A tryptophan on one of the target's loops is the landmark of this site, with short strands and a mix of greasy, polar and charged side chains around it. The target is a ClpX-type ZB domain-containing protein from Planctomycetota, possibly just one domain of it, and the binder is a nanobody. All structures and outcomes here are model predictions, and none has been checked by experiment.

Target: MAPMQRNENGQVVISCDFCGTDWDQVRPMIEGHRGSVICLDCVKQAIADESAPPSQYSCTMCIRDQLPTKLKQWEPSPRPPAANPTAIICHDCLQQASQAFHRDNDVPWSKPQ

Starting nanobody: QVQLVETGGGLVQPGGSLRLSCTASGFTFSTRMMTWYRQAPGKQRELVAVITSRDLSTNYTDSVRGRFTISRDNTKNMVYLQMNSLKPEDTAVYYCNVLGISSWGQGTQVTVSS

A model of the two together, with the target as the first chain:
């Protein structure tokens, strides 16, 4: 499990759990529980690609593990090597992250209808 | 509109202490990770400390670990940096920021000089 904030070569590094890309002081990102992080690019991919879960899972962003299997979820496919190897986002958290980006005046993106 | 206002900087002797404050607005503070950066003259801005919003876990660059403490008050929309045992190499403009937001405040100057 890659920590979202970690120390590399004496410097603090924050990375998206879902793609492993480091925060560069520009790219939009949202925190979940336990310091989990999702970037806008991953939110865009998740909206397009979310699907029914194959089985019970834990959501990286909210840490719940008793999620309804009727609701969609997303994990990166293929999973980048630098990403958190178990990162999955539930539908509820995806909607919340989408809404947070949509409401953010500094982010040039709007939630799809 | 995100607004970040840093205060508490000043001139201090080596070994001294300062406490920086940051007032934040324009976003939901209590759900967002907060950070402190610093920028010394002629250097790139570096991430110094981070604090999560929910479990309040922290991380620091090695050069400040054990000397600096980041904290937050979600009821006041404030983040703080307690800086102890200050060294001349800590001299910089200090900025607070929100993870994933590119807007910056004016910063607050910290000068450590004998």
């Amino acid at each position: 499990m890659a920590p979202m904030q970690r120390n590399e070569n004496g410097q603090v590094v924050i990375s998206c759990d879902f793609c492993g890309t480091d925060w560069d002081q520009v790219r939009p990102m949202i925190e979940g529980h336990r310091g989990s992080v999702i970037c806008l690019d991953c939110v865009k991919q998740a909206i397009a690609d979310e699907s029914a879960p194959p089985s019970q899972y834990s959501c990286t962003m909210c840490i719940r593990d008793q999620l309804p299997t009727k609701l969609k979820q997303w994990e990166p496919s293929p999973r980048p090597p630098a990403a958190n190897p178990t990162a999955i986002i539930c539908h509820d958290c995806l909607q919340q992250a989408s809404q947070a980006f949509h409401r953010d005046n500094d982010v040039p993106w709007s939630k799809p209808q | 509109q995100v607004q970040l206002v840093e205060t508490g900087g000043g001139l201090v002797q080596p070994g001294g202490s300062l406490r920086l404050s940051c007032t934040a607005s324009g976003f939901t503070f209590s759900t967002r990770m907060m950070t402190w950066y610093r920028q010394a003259p002629g250097k790139q801005r570096e991430l110094v400390a981070v604090i999560t919003s929910r479990d309040l876990s922290t991380n620091y660059t090695d050069s400040v670990r054990g000397r600096f403490t980041i904290s937050r008050d979600n009821t006041k929309n404030m983040v703080y940096l307690q800086m102890n045992s200050l060294k001349p190499e800590d001299t910089a403009v200090y900025y607070c920021n929100v993870l994933g937001i590119s807007s910056w405040g004016q910063g607050t100057q910290v000068t450590v000089s004998s």

Numbering is sequential along each chain, not by an antibody scheme. At the start, the binder's CDR3 and framework Tyr37 sit by target Trp23, CDR1 and CDR2 meet target Glu31, and CDR2 and the adjoining framework run along the target's N-terminal strands. Each variant is built on the best design so far, called the working design.

I101T/S102T changes two CDR3 residues. Ile101 grazes target Trp23, Gln25, Asp104 and Asp106, and Ser102 grazes Gln25 and Val26. After these swaps, predicted affinity is about level with the working design, which stays as it is. Thr102 rests on target Val26 while Thr101 remains peripheral, so either both changes matter little or they cancel.

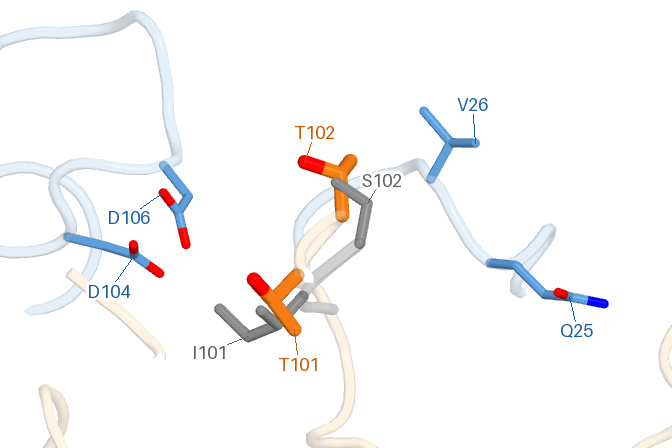
I101T/S102T near target Gln25, Val26, Asp104 and Asp106, with old side chains in gray, new ones in orange and target residues in blue. The close-ups each come from a single predicted structure, whose polar contacts are dashed; the text goes by what most predictions agree on, which may be fewer bonds.

M33N replaces a CDR1 methionine that lies against target Met4 and Glu31 and hydrogen-bonds to Glu31 through its backbone. The prediction classes this swap as strongly affinity-reducing. No reliable pose emerges, so there are no new contacts to inspect. A short, polar asparagine probably cannot fill the space that the long, flexible methionine occupies.

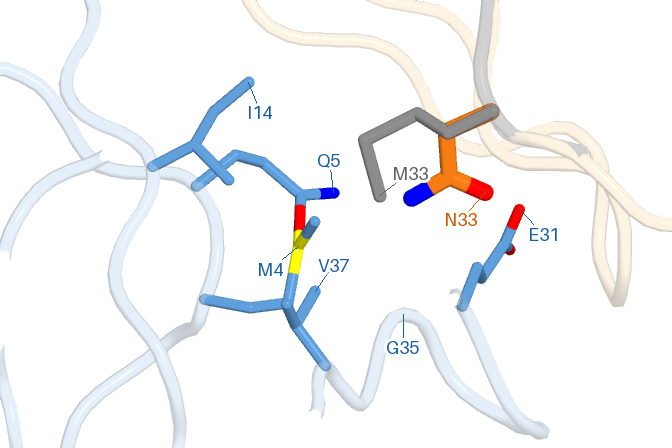
M33N laid onto the earlier design's pose, with target Met4, Gln5, Ile14 and Glu31.

S102A removes the hydroxyl from the CDR3 serine that skims target Gln25 and Val26. Of the two designs, the variant is the better predicted binder, and it becomes the working design. Ala102 sits against target Val26. Elsewhere, binder Val50 gains target Ile14 and binder Leu99 loses Met29. A small nonpolar group plausibly suits the neighboring valine, though Thr102 reached it too, so that contact may not be the whole explanation.

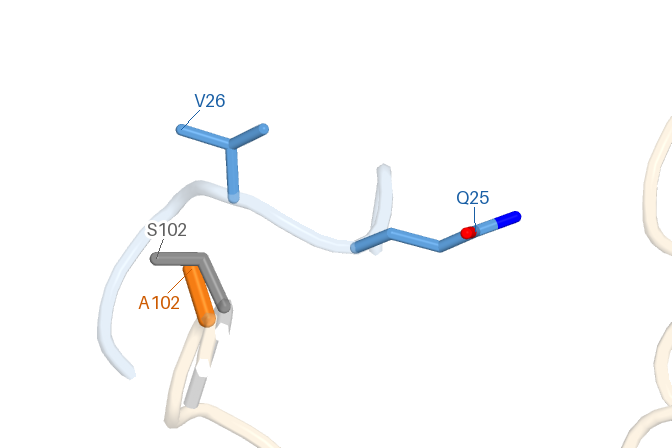
S102A beside target Gln25 and Val26.

L99I alters the CDR3 leucine nestled among target Ile14, Trp23 and Val37. The model reports impaired binding, and the leucine stays. Ile99 keeps Ile14 and Trp23 but loses Val37, while binder Met33 picks up Ile14. The two side chains are the same size, so shape is the likely issue: isoleucine branches nearer the backbone and fills this hydrophobic patch differently.

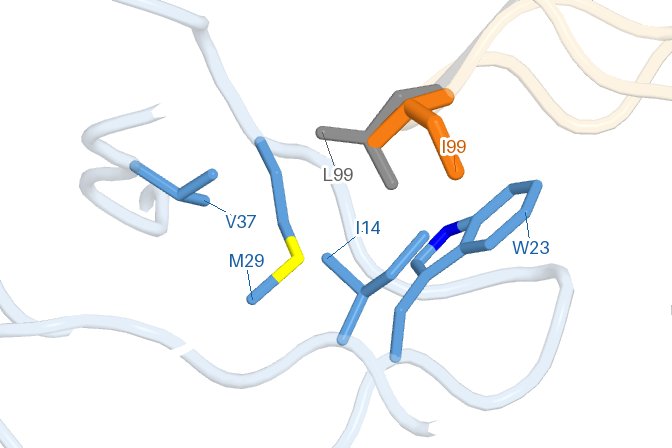
L99I among target Ile14, Trp23, Met29 and Val37.

In R32K/S53D, CDR1 Arg32 starts out against target Ile30, and CDR2 Ser53 hydrogen-bonds to target Glu31 through both backbone and side chain. This variant is predicted to bind far less strongly than the working design. Lys32 only brushes Glu31, and Asp53 loses the serine's bonds while putting a negative charge beside that glutamate. Binder Val50, Arg54 and Trp104 also lose contacts. Repulsion is a reasonable suspect, but the swaps are not tested apart.

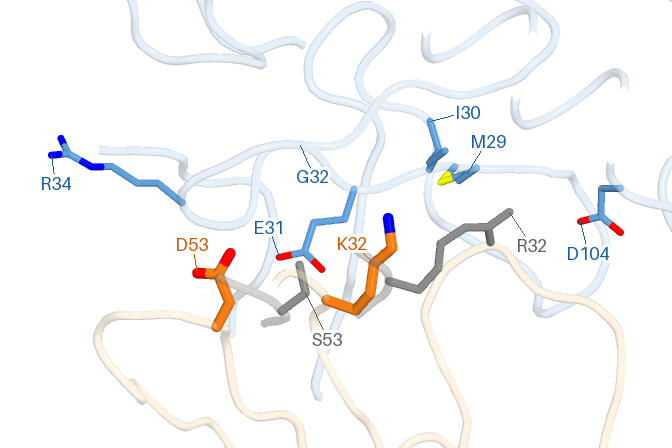
R32K/S53D around target Ile30, Glu31, Gly32 and Arg34.

L99D puts an acid in place of the leucine touching target Ile14, Trp23 and Val37. With this swap, the binder is expected to lose a great deal of affinity. The model finds no dependable pose. Burying a carboxylate among hydrophobic side chains means stripping away its water with little in return, which probably explains the loss.

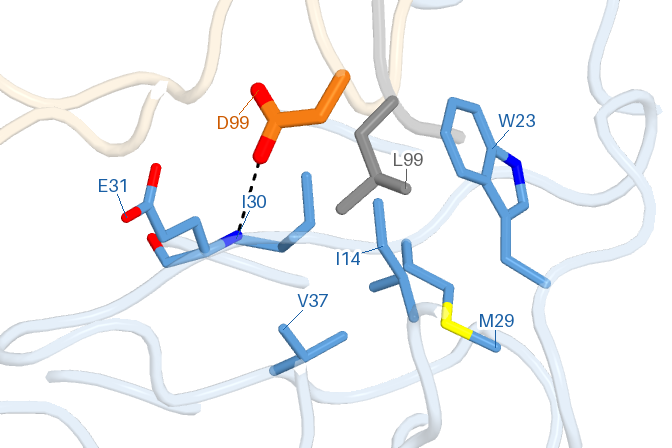
L99D with target Ile14, Trp23, Met29, Glu31 and Val37.

L99Y offers the same trio of target residues an aromatic ring instead of the leucine. Its computed classification is strongly affinity-reducing, and it too fails to settle into a convincing pose. Tyrosine is largely nonpolar but longer and more rigid than leucine, which suggests that the patch selects for fit as well as greasiness.

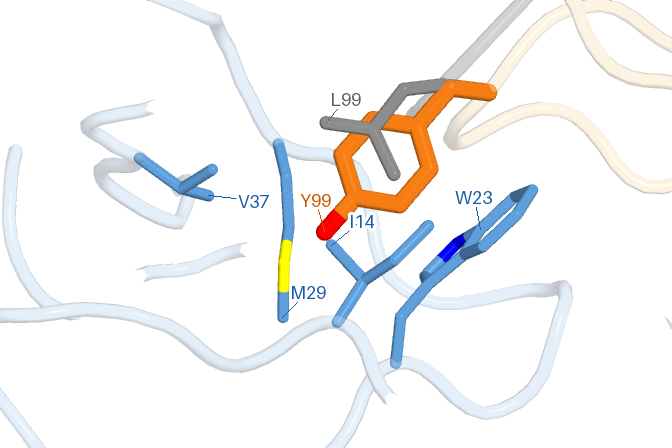
L99Y with target Ile14, Trp23, Met29 and Val37.

N97L/G100T changes CDR3 Asn97, which grazes target Trp23, and Gly100, which skims Trp23, Arg27, Pro28 and Met29. Between this variant and the working design, the prediction favors the working design. Leu97 packs against target Trp23 and Gln25, and Thr100 makes only glancing contacts. Binder Arg32, Tyr37 and Asn59 gain polar interactions, but Leu99 loses target Val37. The gains may not pay for unsettling that leucine, though the contacts give no clear answer.

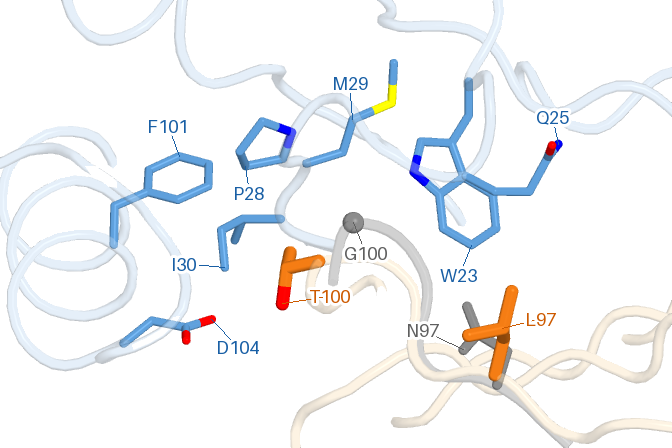
N97L/G100T near target Trp23, Gln25, Pro28, Met29 and Asp104.

D55E/N59L is a CDR2 pair. Asp55 just reaches target Arg34, and Asn59 hydrogen-bonds to target Asn7. The model returns improved binding, and both swaps are carried forward. The longer Glu55 lies along Arg34 and hydrogen-bonds to its backbone, despite coming close to the like-charged target Glu31. Leu59 trades its predecessor's hydrogen bond for packing against target Gln5, Arg6 and Val12. Better surface coverage at either position could account for the gain.

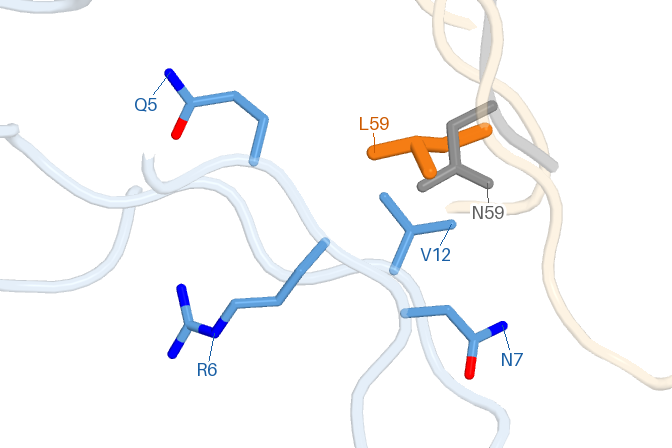
N59L against target Gln5, Arg6, Asn7 and Val12.

R32Q/G100R removes an arginine from CDR1 and adds one to CDR3. Arg32 at this point hydrogen-bonds to the backbone of target Met29, while Gly100 has only light contacts from Trp23 to Met29. The variant is predicted to bind more strongly and becomes the working design. Gln32 merely grazes target Glu31, but Arg100 forms salt bridges with target Asp104 and Asp106 and a backbone-to-backbone hydrogen bond with Met29. Binder Ile101 now packs against target Pro28 and Asp106, and Tyr37 bonds to Gln25, though Leu99 loses Ile14. A long cation meeting two acids is the likeliest source of the gain, although this pair alone cannot establish that.

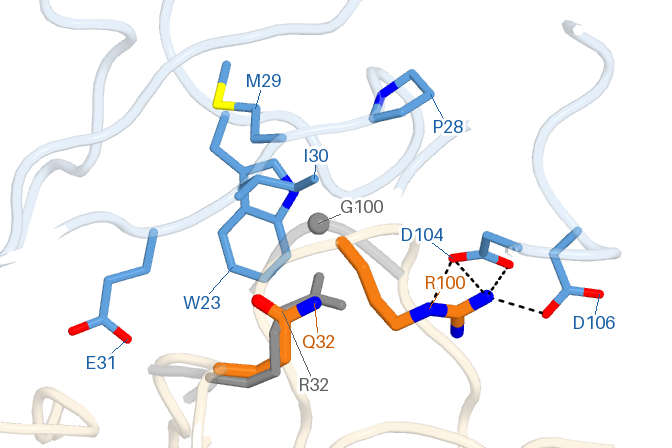
R32Q/G100R with target Met29, Glu31, Asp104 and Asp106.

L99Y/A102W enlarges two CDR3 residues. Leu99 now touches target Trp23, Met29, Glu31 and Val37, and Ala102 lies against Gln25, with a hydrogen bond between their backbones. After the swaps, modelled affinity falls far below that of the working design. Tyr99 makes hydrogen bonds to target Trp23, Ile30 and Glu31 but misses Val37, and Trp102 leaves Gln25 for Val26. Binder Arg100 loses its bond to Met29. The bulk probably displaces the loop, consistent with the poor showing of L99Y alone.

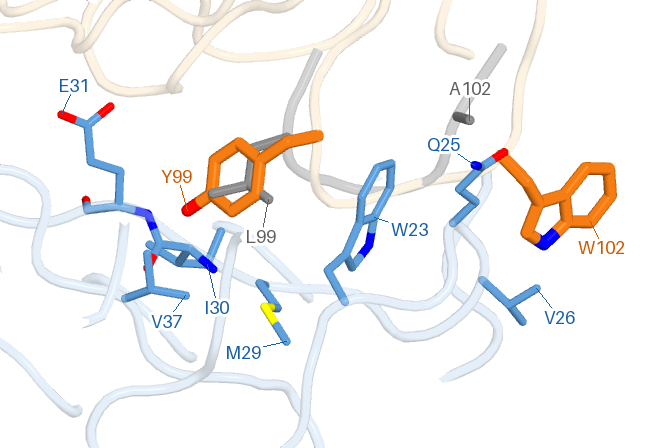
L99Y/A102W among target Trp23, Gln25, Val26, Met29, Ile30 and Glu31.

R54D/R100H replaces two arginines. CDR2 Arg54 bonds to the backbone of target Gly32 and leans on His33, while Arg100 bridges Asp104 and Asp106. The pair is classed as strongly affinity-reducing in the prediction. Asp54 only skims target Arg34, and neighboring binder Glu55 loses its bond there. His100 hydrogen-bonds to target Asp104 and packs against Pro28 and Ile30, but forms no salt bridge. Losing positive charge near acidic target residues could hurt at both positions.

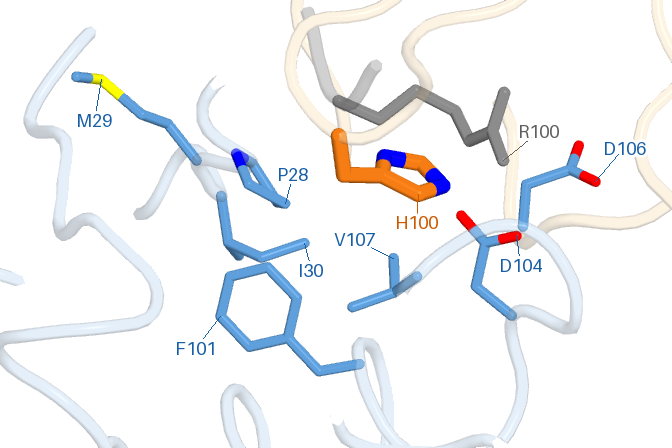
R100H near target Pro28, Ile30, Asp104 and Asp106.

T31S/R100G trims CDR1 Thr31, which grazes target Glu31, and removes the arginine side chain that pairs with the two target aspartates. The better predicted binder of the two is the working design. Ser31 grazes Glu31 just as threonine did, whereas Gly100 gives up the salt bridges and the Met29 bond, and binder Ile101 loses its packing on Pro28 and Asp106. With so little changing at position 31, the loss points toward the missing arginine.

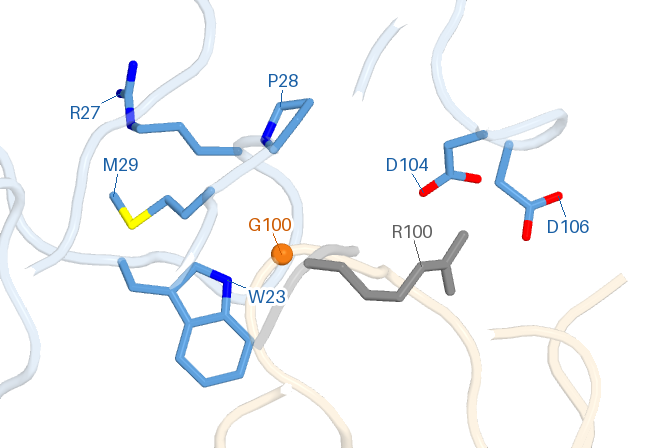
R100G with target Trp23, Pro28, Met29, Asp104 and Asp106.

A102K puts a long cation where the alanine lies against target Gln25 and bonds to its backbone. The model indicates impaired binding, so the alanine stays. Lys102 contacts target Val26 instead, with no salt bridge. Binder Leu99 exchanges Val37 for Ile14, Arg100 loses its Met29 bond, and Tyr37 loses its Gln25 bond. The larger side chain seems to shift how CDR3 sits.

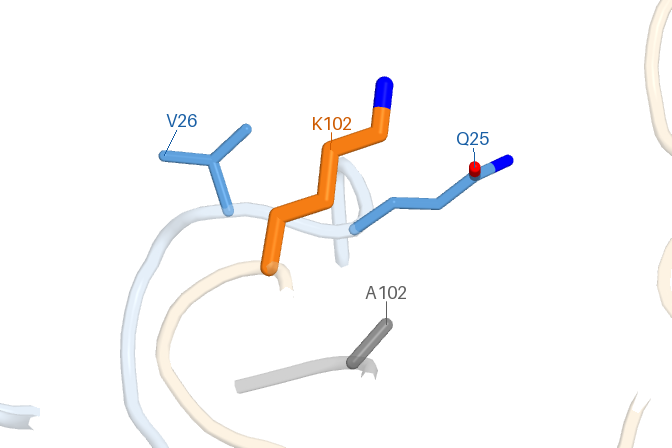
A102K beside target Gln25 and Val26.

S57P/R100Y changes CDR2 Ser57, which just brushes target Met1, along with the arginine linking Met29, Asp104 and Asp106. Binding is predicted to be much weaker than for the working design. Pro57 has no lasting contact, and binder Arg54 loses its bond to target Gly32. Tyr100 packs against target Met29 and Ile30 and hydrogen-bonds to Asp104, but a neutral ring cannot replace the charge pairing. The proline may add to the cost by distorting CDR2.

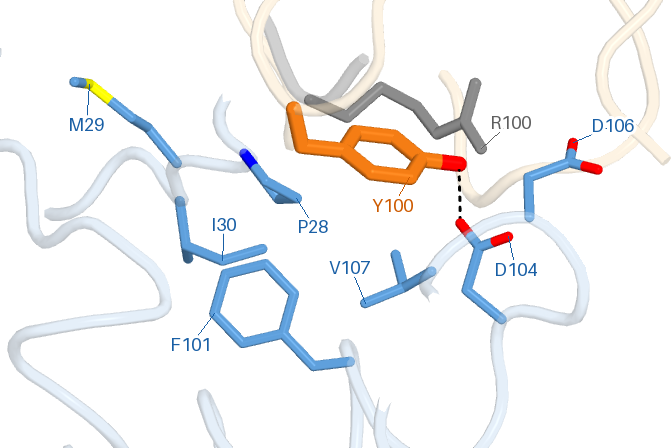
R100Y near target Met29, Ile30, Asp104 and Asp106.

R100G/A102P replaces the two CDR3 residues that bond to the backbones of target Met29 and Gln25. After this pair, the binder is expected to show a loss in affinity. Gly100 only skims the target, Pro102 rests on Val26, and both backbone bonds disappear, along with the salt bridges. Binder Ile101 again loses its packing. The loop has probably lost two supports, though their shares cannot be separated.

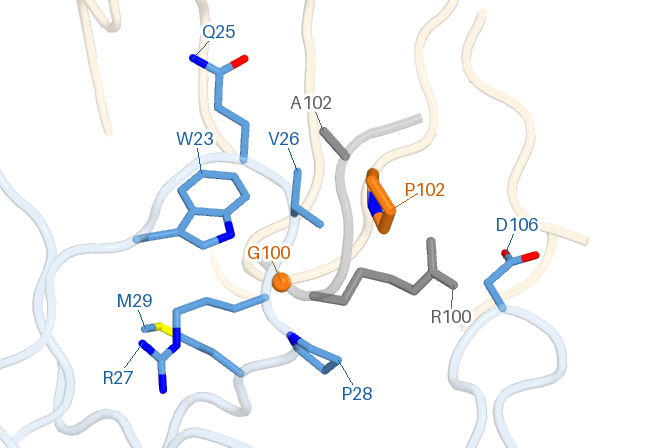
R100G/A102P with target Gln25, Val26, Met29 and Asp106.

Q32R/A102P restores the CDR1 arginine in place of a glutamine that grazes target Glu31, and replaces the alanine bonded to Gln25. The predicted class is affinity-reducing. Arg32 makes only faint contacts around target Met29 to Glu31. Pro102 packs against Trp23 and Gln25, but the backbone bond is gone. Proline has no amide hydrogen and restricts the backbone, either of which could explain that.

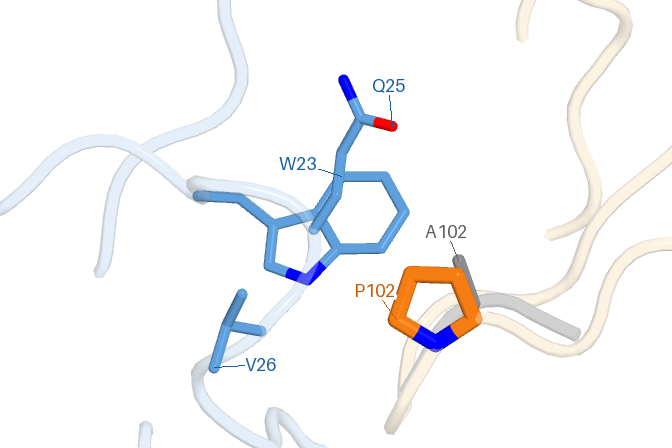
A102P against target Trp23, Gln25 and Val26.

T52I/S53P changes CDR2 Thr52, which rests on target Met1, and Ser53, the hydrogen-bond partner of Glu31. Of the two designs, the working design is by far the better predicted binder. Ile52 only brushes target Gln5, Arg34 and Gly35, while Pro53 touches Glu31 without bonding to it. Binder Val50 and Arg54 lose contacts as well. Both variants that replace Ser53 fare badly, suggesting that its bonds matter, though each carries a second swap.

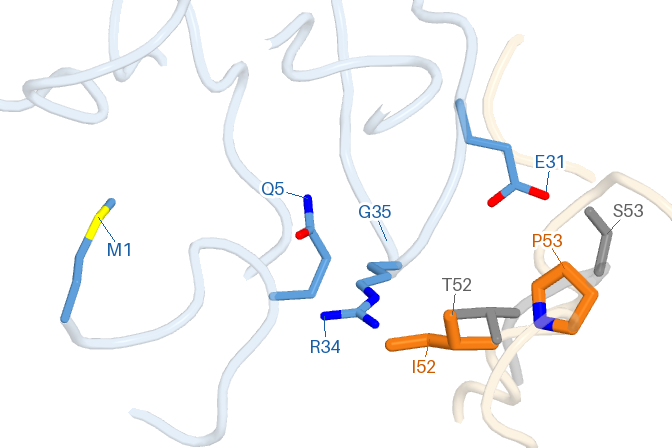
T52I/S53P near target Met1, Gln5, Glu31, Arg34 and Gly35.

S57G/A102P changes the serine that brushes target Met1 and the alanine held against Gln25. The model gives impaired binding, and the working design stands. Gly57 still brushes Met1, while Pro102 packs against Trp23 and Gln25 without the backbone bond. Binder Tyr37 also loses its bond to Gln25. All three variants with Pro102 are predicted to be weaker, making it the likely shared cause, although it is never tried alone.

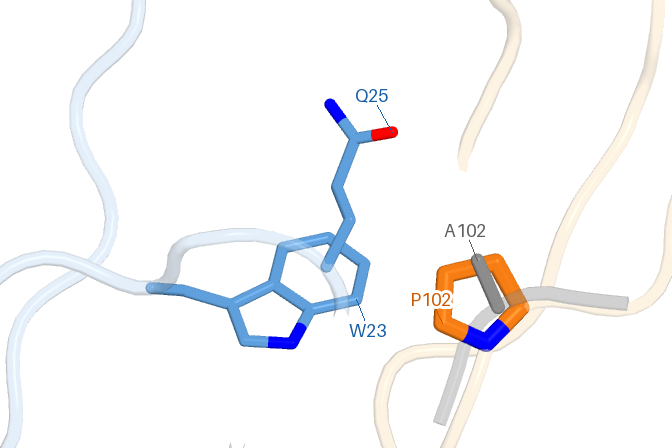
A102P beside target Trp23 and Gln25.

The best design overall carries R32Q/D55E/N59L/G100R/A102 chemistry from three accepted variants: S102A, D55E/N59L and R32Q/G100R. It is predicted to bind far better than the starting nanobody, with a confidently modelled interface.

Final nanobody: QVQLVETGGGLVQPGGSLRLSCTASGFTFSTQMMTWYRQAPGKQRELVAVITSRELSTLYTDSVRGRFTISRDNTKNMVYLQMNSLKPEDTAVYYCNVLRIASWGQGTQVTVSS

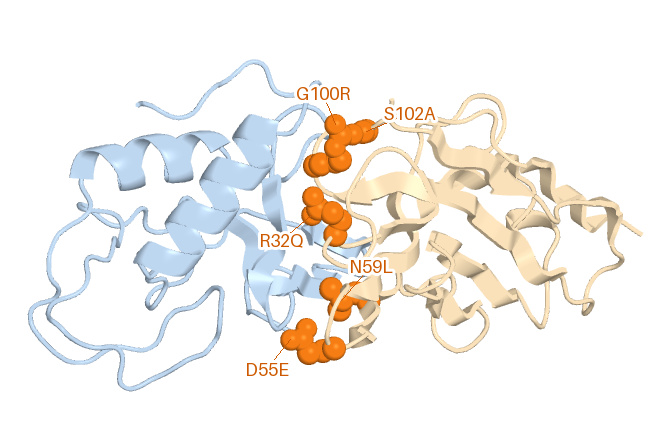
The final complex, with the target in pale blue, the binder in pale orange and the side chains that differ from the start as orange spheres.

For this target, the predictions favor a CDR3 with leucine at 99 against target Trp23, Met29 and Val37, a long positive side chain at 100 for target Asp104 and Asp106, and a small alanine at 102 whose backbone can pair with target Gln25. Binder Tyr37 supports the same Trp23 and Gln25 corner. Around target Glu31, they favor keeping the binder's nonpolar Met33 and hydrogen-bonding Ser53, with Arg54 reaching target Gly32 and His33. Binder Glu55 beside target Arg34 and the nonpolar Leu59 over Gln5, Arg6 and Val12 are favored as a pair.

The predictions disfavor asparagine at binder position 33, isoleucine, acid or tyrosine at 99, and lysine at 102. On the evidence of paired swaps, they also disfavor proline or tryptophan at 102, acid or proline at 53, acid at 54, and giving up the arginine at 100. New contacts tend not to compensate when they disturb the ones that seat CDR3.